# Side-chain replacements in a minibinder against cytidine deaminase

The target is a cytidine deaminase from Bacillota: MNVNTIIEKEDIPVQELVRSALEARKKAYAPYSGYMVGAAVLTNELRIYTGCNIENASYSPSICAERTAVSKAVSEGKRRFKAIAVAGGPKGEEISQYAYPCGVCRQVLREFADPDEFIVIVARSGRDFKMHLLKELLPESFGPDNLKT

The starting design is a 63-residue minibinder: MSLFERLRERVEGYNPMEVRLFVLSVAWDVRQEGKEEGMSDEEIEEIVRELKEIRDQILREMQ

Co-folded model of the target and the binder:
């Protein structure tokens, strides 16, 4: 199934997710890099959770926007997701590039989502975004089903 | 103006994907507002179904 079919079948509110990610980006704590990222994840219950990146001086404890959003949702008992929107760019500038989830964040999403159906939206603005299936960003993936025998 | 005519006017100049995205946004708003106003799930989904029929009609006119 392609992205266009899935977003309509699942009634995914693409523009609300993009708007929420863009708003969440404004709240990022990125004093070291100045690179501000926001994310909005949609649960199966049609709830939107947002997150922003949270940097740490030691870098290793930094938390990406996607993980922040997913952690909030999971902490409220949500376990299955339909889509995520991500927007990122330097503080104080118009976003000029599409900020794709990194490998760690893609693996975190894989834990709670079907890669054949989960929509990843990367946005520069409310009217400039691209949509992908998670599987297109994961050439080969390990997920919870790999632990079942 | 009918709901169809209002939606057609609102999406004037949109390409087909923009029409689809706009209708998804309206459906989201209907569900959120309908729940806040105490509408039943059946009432909400009937409105959403009508929106999707209108979307399909608009898209057919563009093709």
């Amino acid at each position: 199934m392609n992205v266009n079919t899935i977003i309509e079948k699942e009634d995914i509110p693409v523009q609300e997710l993009v708007r929420s990610a863009l708003e969440a980006r404004k709240k990022a704590y990125a004093p070291y890099s100045g690179y501000m990222v926001g994310a909005a994840v949609l649960t199966n219950e049609l709830r939107i959770y947002t997150g922003c990146n949270i940097e740490n001086a030691s870098y290793s404890p930094s938390i990406c926007a996607e993980r922040t959003a997913v952690s909030k949702a999971v902490s409220e008992g949500k376990r299955r997701f339909k889509a995520i929107a991500v927007a990122g760019g330097p503080k104080g500038e118009e976003i000029s590039q599409y900020a794709y989830p990194c490998g760690v964040c893609r693996q975190v999403l894989r834990e709670f989502a079907d890669p054949d159906e989960f929509i990843v939206i990367v946005a520069r603005s409310g009217r400039d975004f691209k949509m992908h299936l998670l599987k297109e960003l994961l050439p080969e993936s390990f997920g919870p089903d790999n632990l079942k025998t | 103006m009918s709901l169809f005519e209002r939606l057609r006017e609102r999406v004037e100049g949109y390409n087909p994907m923009e029409v689809r995205l706009f209708v998804l946004s309206v459906a989201w708003d209907v569900r959120q507002e309908g729940k806040e106003e105490g509408m039943s799930d059946e009432e909400i989904e009937e409105i959403v179904r009508e929106l999707k029929e209108i979307r399909d009609q608009i898209l057919r006119e563009m093709q």

The target site combines helical residues (N4, I7, E8, V14, Q15, E16, R19), loop residues (D11, P13) and strand residues (L42, L46, I48, F129), placing acidic groups beside hydrophobic patches. The binder meets it mainly through helix 2, with additional contacts from helix 3.

All structures and outcomes here are computed predictions, not laboratory measurements. Each step makes replacements in the current lead, the best design so far, and is judged against it.

## Step 1: E18R, F22M and L24Y

In the starting binder, E18 forms a salt bridge with target R127, F22 grazes target Q15, and L24 packs against target I7, E8 and D11. The variant ranks far worse, and the model cannot place it reliably. Arginine would repel R127 and tyrosine may crowd the site, but their effects cannot be separated.

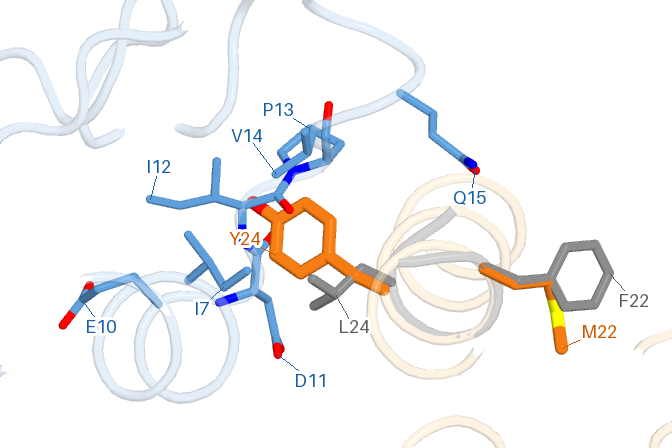
L24Y and F22M overlaid on the earlier pose near target I7, D11 and Q15, with old side chains gray, new ones orange and target residues blue. In every panel, a dashed line is a polar contact in that particular model; some don't hold up in repeat predictions, and the text doesn't count them.

## Step 2: E18K and S25P

Binder E18 pairs with target R127, while S25 hydrogen-bonds to target E16. The predicted effect is strongly negative, with no dependable pose. Lysine reverses the charge at position 18, and proline, lacking a backbone amide hydrogen, probably distorts helix 2.

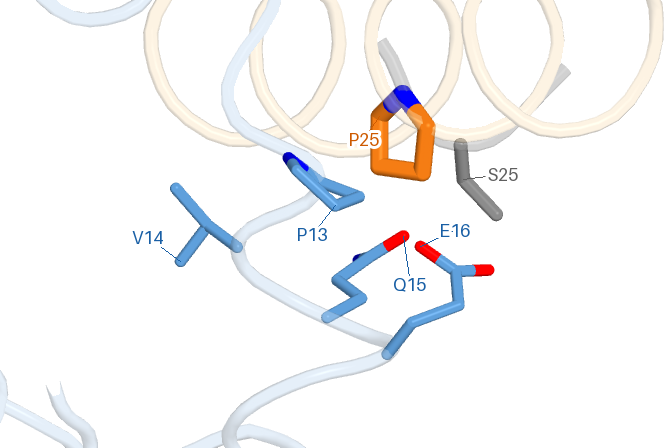
S25P overlaid on the earlier pose near target Q15 and E16.

## Step 3: K35M

Binder K35 lies in helix 2 and has no lasting contact with the target. Predicted affinity increases, and this variant becomes the current lead. Methionine makes no steady contact either, so the interface contacts do not explain the gain.

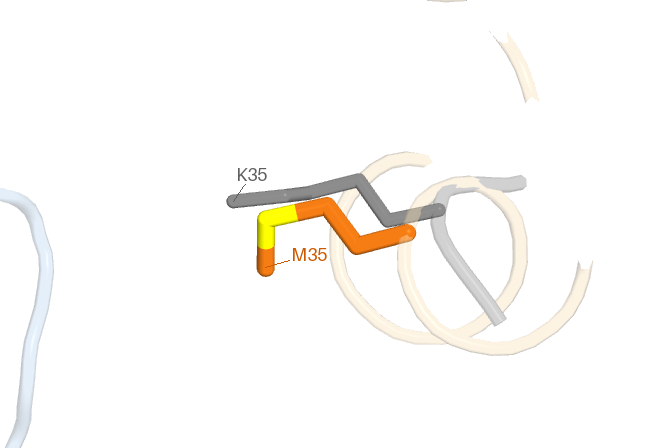
K35M, with no target residue close enough to be drawn.

## Step 4: W28I and R55L

Binder W28 rests on target P13, E16, L42, L46 and I48, and R55 in helix 3 began with a salt bridge to target E8. Predicted affinity decreases sharply, and the binding geometry becomes uncertain. Isoleucine probably cannot cover the surface that a broad ring does, while leucine cannot form an ion pair.

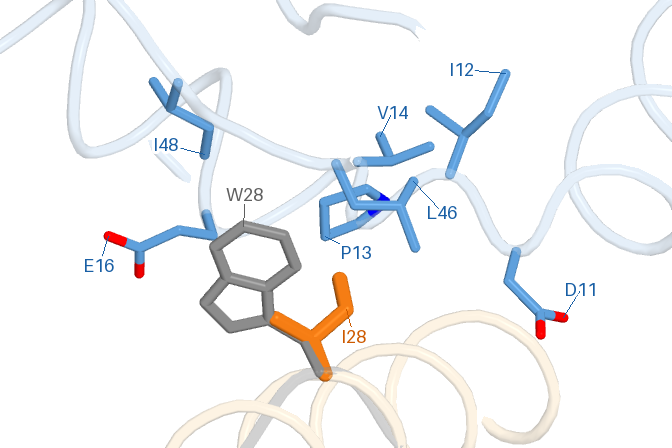
W28I overlaid on the earlier pose near target P13, L46 and I48.

## Step 5: L21Q, F22I, S25T and Q32M

Binder L21 packs against target V14, Q15 and F129. F22 and S25 now only brush target Q15, and Q32 brushes target L46. This combination ranks far worse and yields no trustworthy pose. A polar amide facing V14 and F129 is one suspect. Isoleucine and threonine also branch at the beta carbon, which helices tend to disfavor.

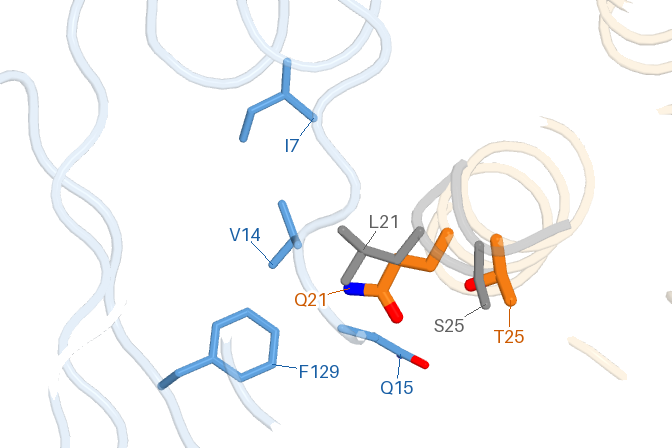
L21Q and S25T beside target V14, Q15 and F129.

## Step 6: L24I

This step changes only binder L24, which sits against target I7, E8 and D11. The predicted effect is negative, and the model no longer settles on a placement. Leucine and isoleucine are isomers of similar hydrophobicity, so shape is the likely cause: branching nearer the backbone may spoil the packing or the helix.

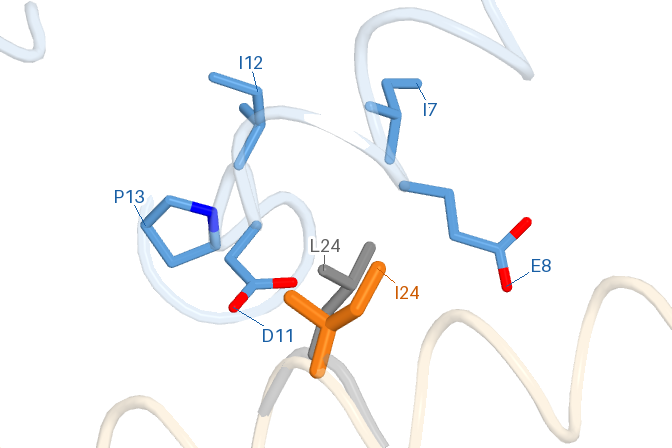
L24I beside target I7, E8 and D11.

## Step 7: R20K, F22S, L24Q and R31K

Binder R20 and R31 pack against and form salt bridges with target E8 and D11, respectively. L24 touches both acids and target I7, while F22 skims target Q15. Predicted affinity falls steeply, leaving no reliable complex. Lysine preserves the charge but lacks arginine's flat, hydrogen-bonding guanidinium group, and glutamine brings polarity next to I7. Either could contribute.

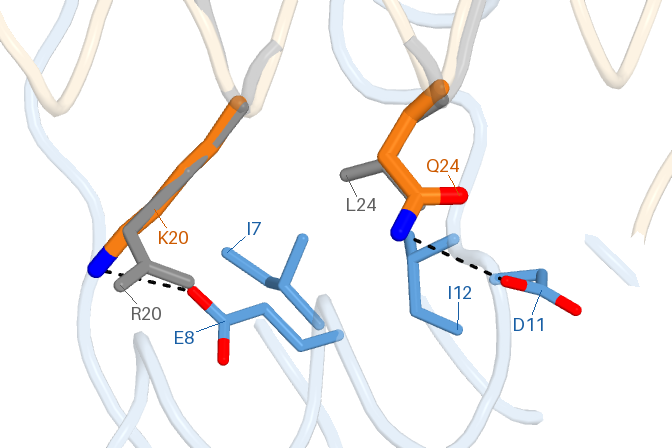
L24Q and R20K beside target I7, E8 and D11.

## Step 8: M17Q, S25D and A27I

Along binder helix 2, M17 packs on target N4, S25 lightly touches target Q15, and A27 has no steady partner. The variant ranks better and takes over as the current lead.

D25 now hydrogen-bonds to the backbone of target E16 and forms a salt bridge with target R19. I27 reaches target D11, whereas Q17 only grazes target N4 and M131. A close approach between two acids, binder E45 and target D11, also disappears. The new polar contacts and added packing plausibly help, though this step cannot divide the credit.

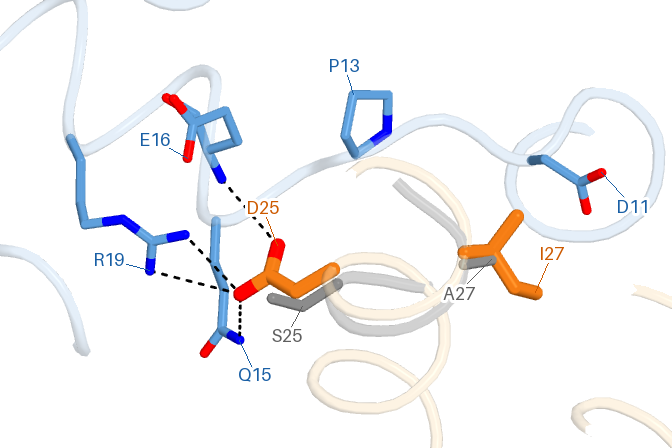
S25D and A27I beside target D11, E16 and R19.

## Step 9: R20M, K52H and R55V

Binder R20 pairs with target E8 and K52 with target D11, while R55 makes only slight contact with E8 in this lead. The predicted effect is severely negative, and the pose is unresolved. Histidine is mostly neutral at physiological pH, so the replacements together probably strip away much of the positive charge that complements these acids.

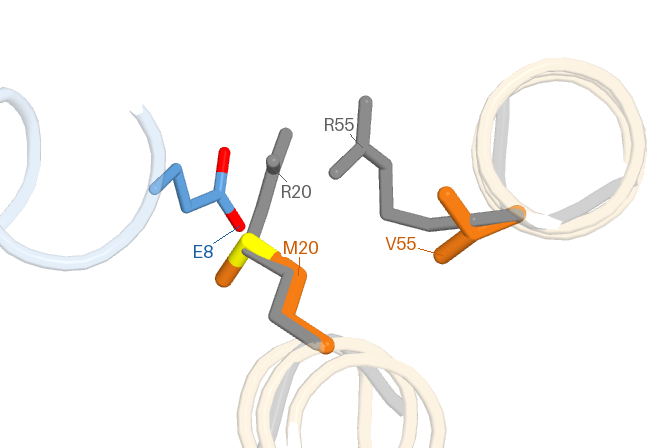
R20M and R55V overlaid on the earlier pose near target E8.

## Step 10: F22M, R31L, V48L and K52R

Binder R31 and K52 both form salt bridges with target D11. V48 in helix 3 just reaches the same aspartate, and F22 just reaches target Q15. The design ranks far worse, without a credible placement. Losing the charge at position 31 is a reasonable explanation, although a larger residue at 48 could also crowd the target loop.

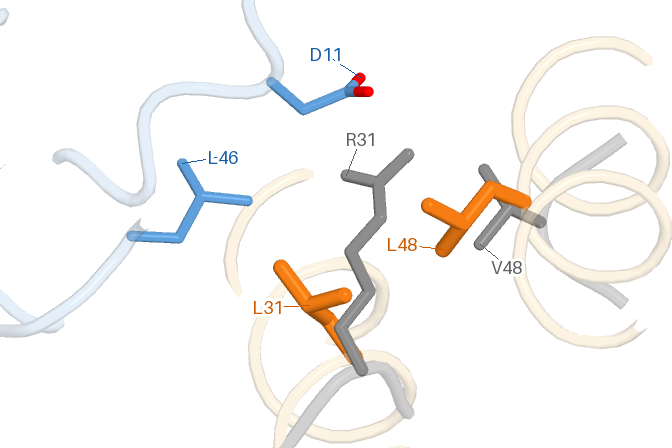
R31L and V48L beside target D11 and L46.

## Step 11: V30A and Q32R

Binder V30 has no steady target contact, and Q32 now hydrogen-bonds to the backbone of target L46. Predicted affinity increases, and both replacements enter the current lead. Neither new residue holds a steady contact, but binder Q17 gains a hydrogen bond to target N4. The benefit may be indirect, since alanine and arginine both favor helices.

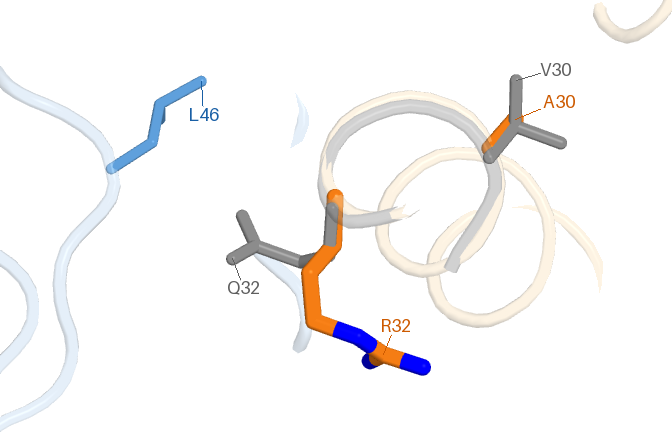
Q32R and V30A, shown with target L46.

## Step 12: E12R and K52R

Binder E12 sits in a loop with no regular target partner, and K52 pairs with target D11. The variant ranks worse. R52 keeps the salt bridge and R12 makes no steady contact, so the contacts leave the decline unexplained.

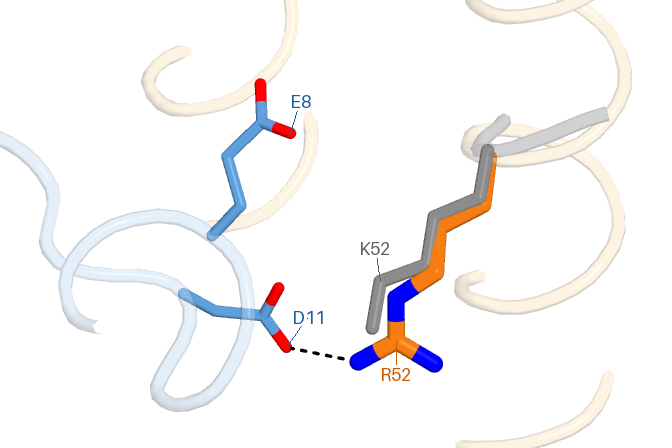
K52R beside target E8 and D11.

## Step 13: Q17I

Binder Q17, near the start of helix 2, hydrogen-bonds to target N4. The predicted effect of replacing it is negative. Isoleucine finds no steady partner, and binder R20 stops packing against target E8. A flexible side chain may suit this edge of the site better than a stiff, branched one.

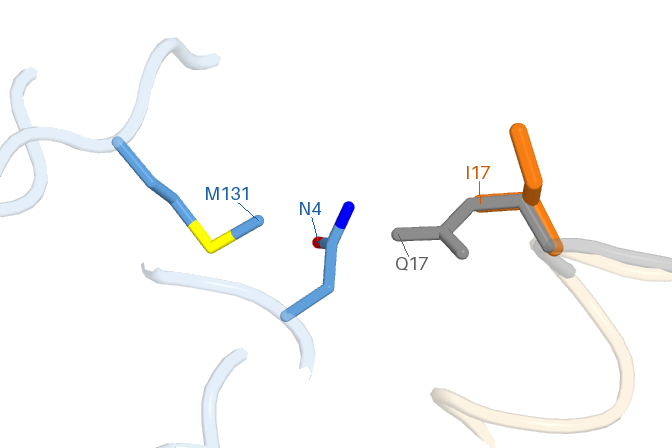
Q17I beside target N4 and M131.

## Step 14: D25A

Binder D25 engages the backbone of target E16 and the charge of target R19. With alanine in its place, predicted affinity decreases. A25 loses both interactions and merely brushes target Q15. Because this replacement is made alone, it supports the inference that aspartate contributed to the gain in step 8.

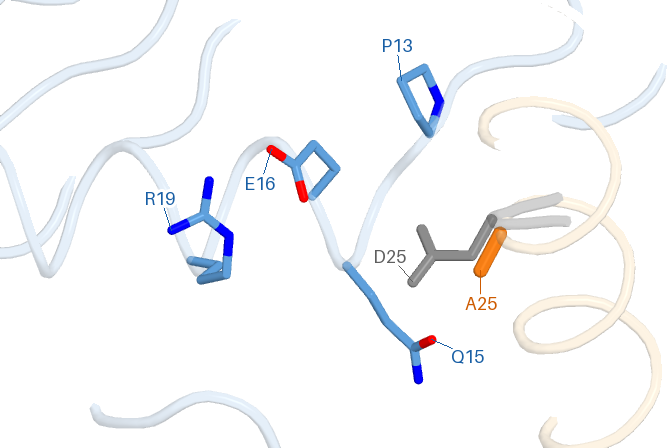
D25A beside target Q15, E16 and R19.

## Step 15: W28Y and D29M

Binder W28 covers target P13, E16, L42, L46 and I48, while D29 has no steady contact in this lead. The predicted effect is roughly neutral, so the current lead stays. Y28 keeps that packing except at L42, and M29 finds no partner. Binder D25 gains packing against target E16 as Q17 loses its bond to target N4. A smaller aromatic ring appears adequate here.

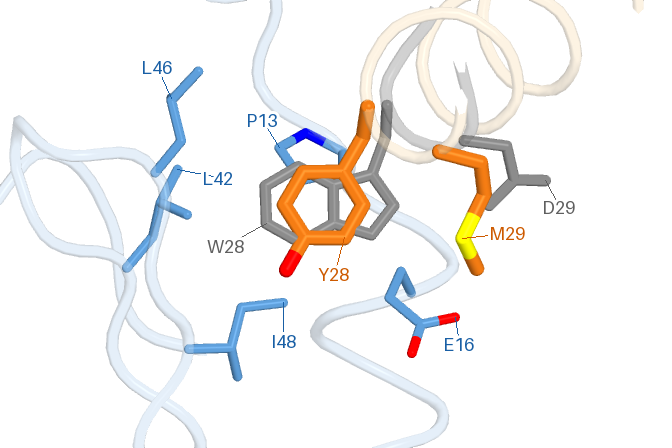
W28Y and D29M beside target P13, E16, L42, L46 and I48.

## Step 16: Q17R and L24R

Binder Q17 bonds to target N4, and L24 packs against target I7, E8 and D11. The pair ranks far worse, and no convincing pose emerges. Despite the nearby acids, a long charged side chain probably fits poorly where leucine meets I7, though Q17R may share the blame.

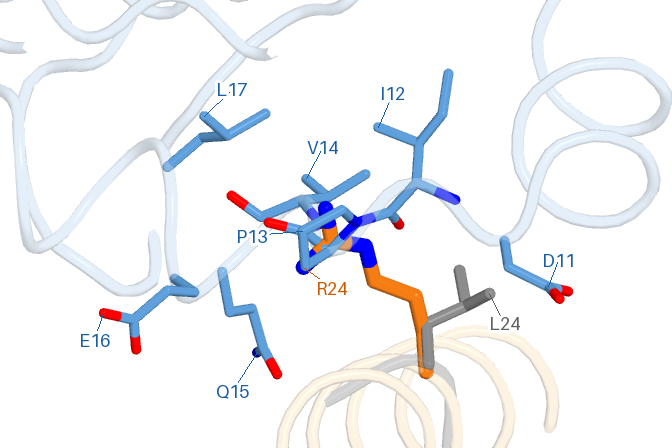
L24R overlaid on the earlier pose near target D11, I12, P13 and V14.

## Step 17: L21V, F22L and L24K

Binder L21 contacts target V14, Q15 and F129, L24 contacts target I7, E8 and D11, and F22 lies at the fringe of target Q15. Predicted affinity drops markedly, and the model cannot position the binder with confidence. Valine shortens one hydrophobic contact while lysine puts a charge into the other, which probably undermines the center of the interface.

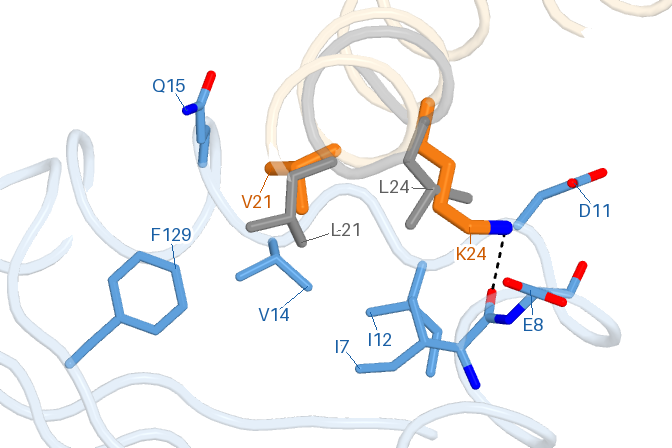
L24K and L21V beside target I7, D11, V14 and F129.

## Step 18: F22Y, W28Y, I47R and K52R

Binder F22 grazes target Q15, and W28 spans the patch around target P13, L46 and I48. In helix 3, I47 has no steady target contact and K52 pairs with target D11. The predicted effect is positive, making this variant the current lead.

Y28 packs on target P13, L46 and I48 and adds a hydrogen bond to the L46 backbone. R52 retains the salt bridge, Y22 still grazes Q15, and binder R47 has no steady partner. Elsewhere, binder D25 gains packing on target E16 and R32 on target L46, although R32 also approaches the like charge of target R47. Binder Q17 loses its bond to target N4, and R20 its packing on target E8.

The tyrosine hydrogen bond may help, but W28Y and K52R both appeared earlier in variants that did not improve, so no single replacement can claim the gain.

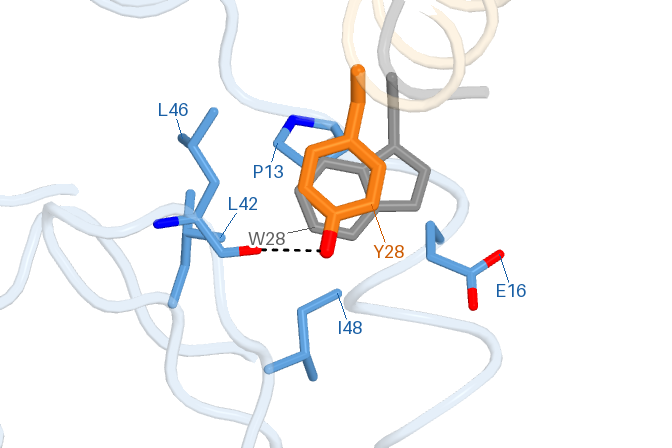
W28Y beside target P13, E16, L42, L46 and I48.

## Step 19: N15T

Binder N15 lies in the loop before helix 2 and makes no steady target contact. Predicted affinity is essentially unchanged, and the replacement is not kept. T15 likewise has no partner, and a salt bridge that appears between binder E18 and target R127 brings no evident benefit.

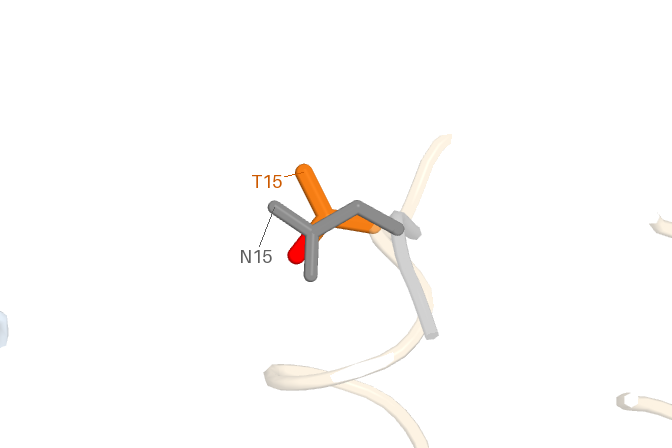
N15T, with no target residue near enough to be drawn.

## The resulting design

The best design overall comes from step 18: MSLFERLRERVEGYNPQEVRLYVLDVIYDARREGMEEGMSDEEIEERVRELREIRDQILREMQ

It carries M17Q, F22Y, S25D, A27I, W28Y, V30A, Q32R, K35M, I47R and K52R. It ranks far better than the starting design, and its interface is predicted with confidence.

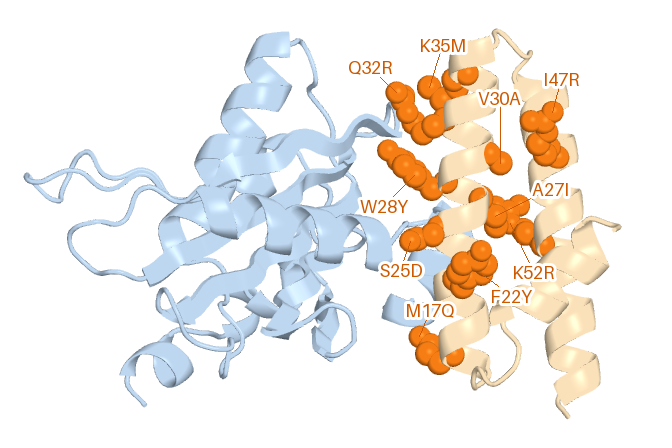
The whole final complex, with the target pale blue, the binder pale orange and side chains that differ from the start as orange spheres.

## What the target asks of a binder

The predictions favor a hydrophobic and aromatic stripe along binder helix 2. L21 meets target V14 and Q15, L24 meets target I7 and D11, and an aromatic ring at 28, tyrosine or tryptophan, covers target P13, L46 and I48. Binder I27 adds packing against D11. Position 24 appears especially selective, since even isoleucine ranks worse than leucine.

Around this stripe, the predictions favor complementary charges. Binder R20 and R55 pair with target E8, while R31 and a basic residue at 52 pair with target D11. Aspartate at binder position 25 serves both target R19 and the E16 backbone. At position 17, glutamine is preferred to isoleucine, although its hydrogen bond appears dispensable.

The predictions argue against replacing either central leucine, losing the ring at 28, trimming D25 to alanine, removing the positive charges facing target E8 and D11, or putting proline within helix 2. The evidence is firmest at binder positions 17, 24 and 25, where replacements were tested alone; the other interface preferences are inferred from combinations.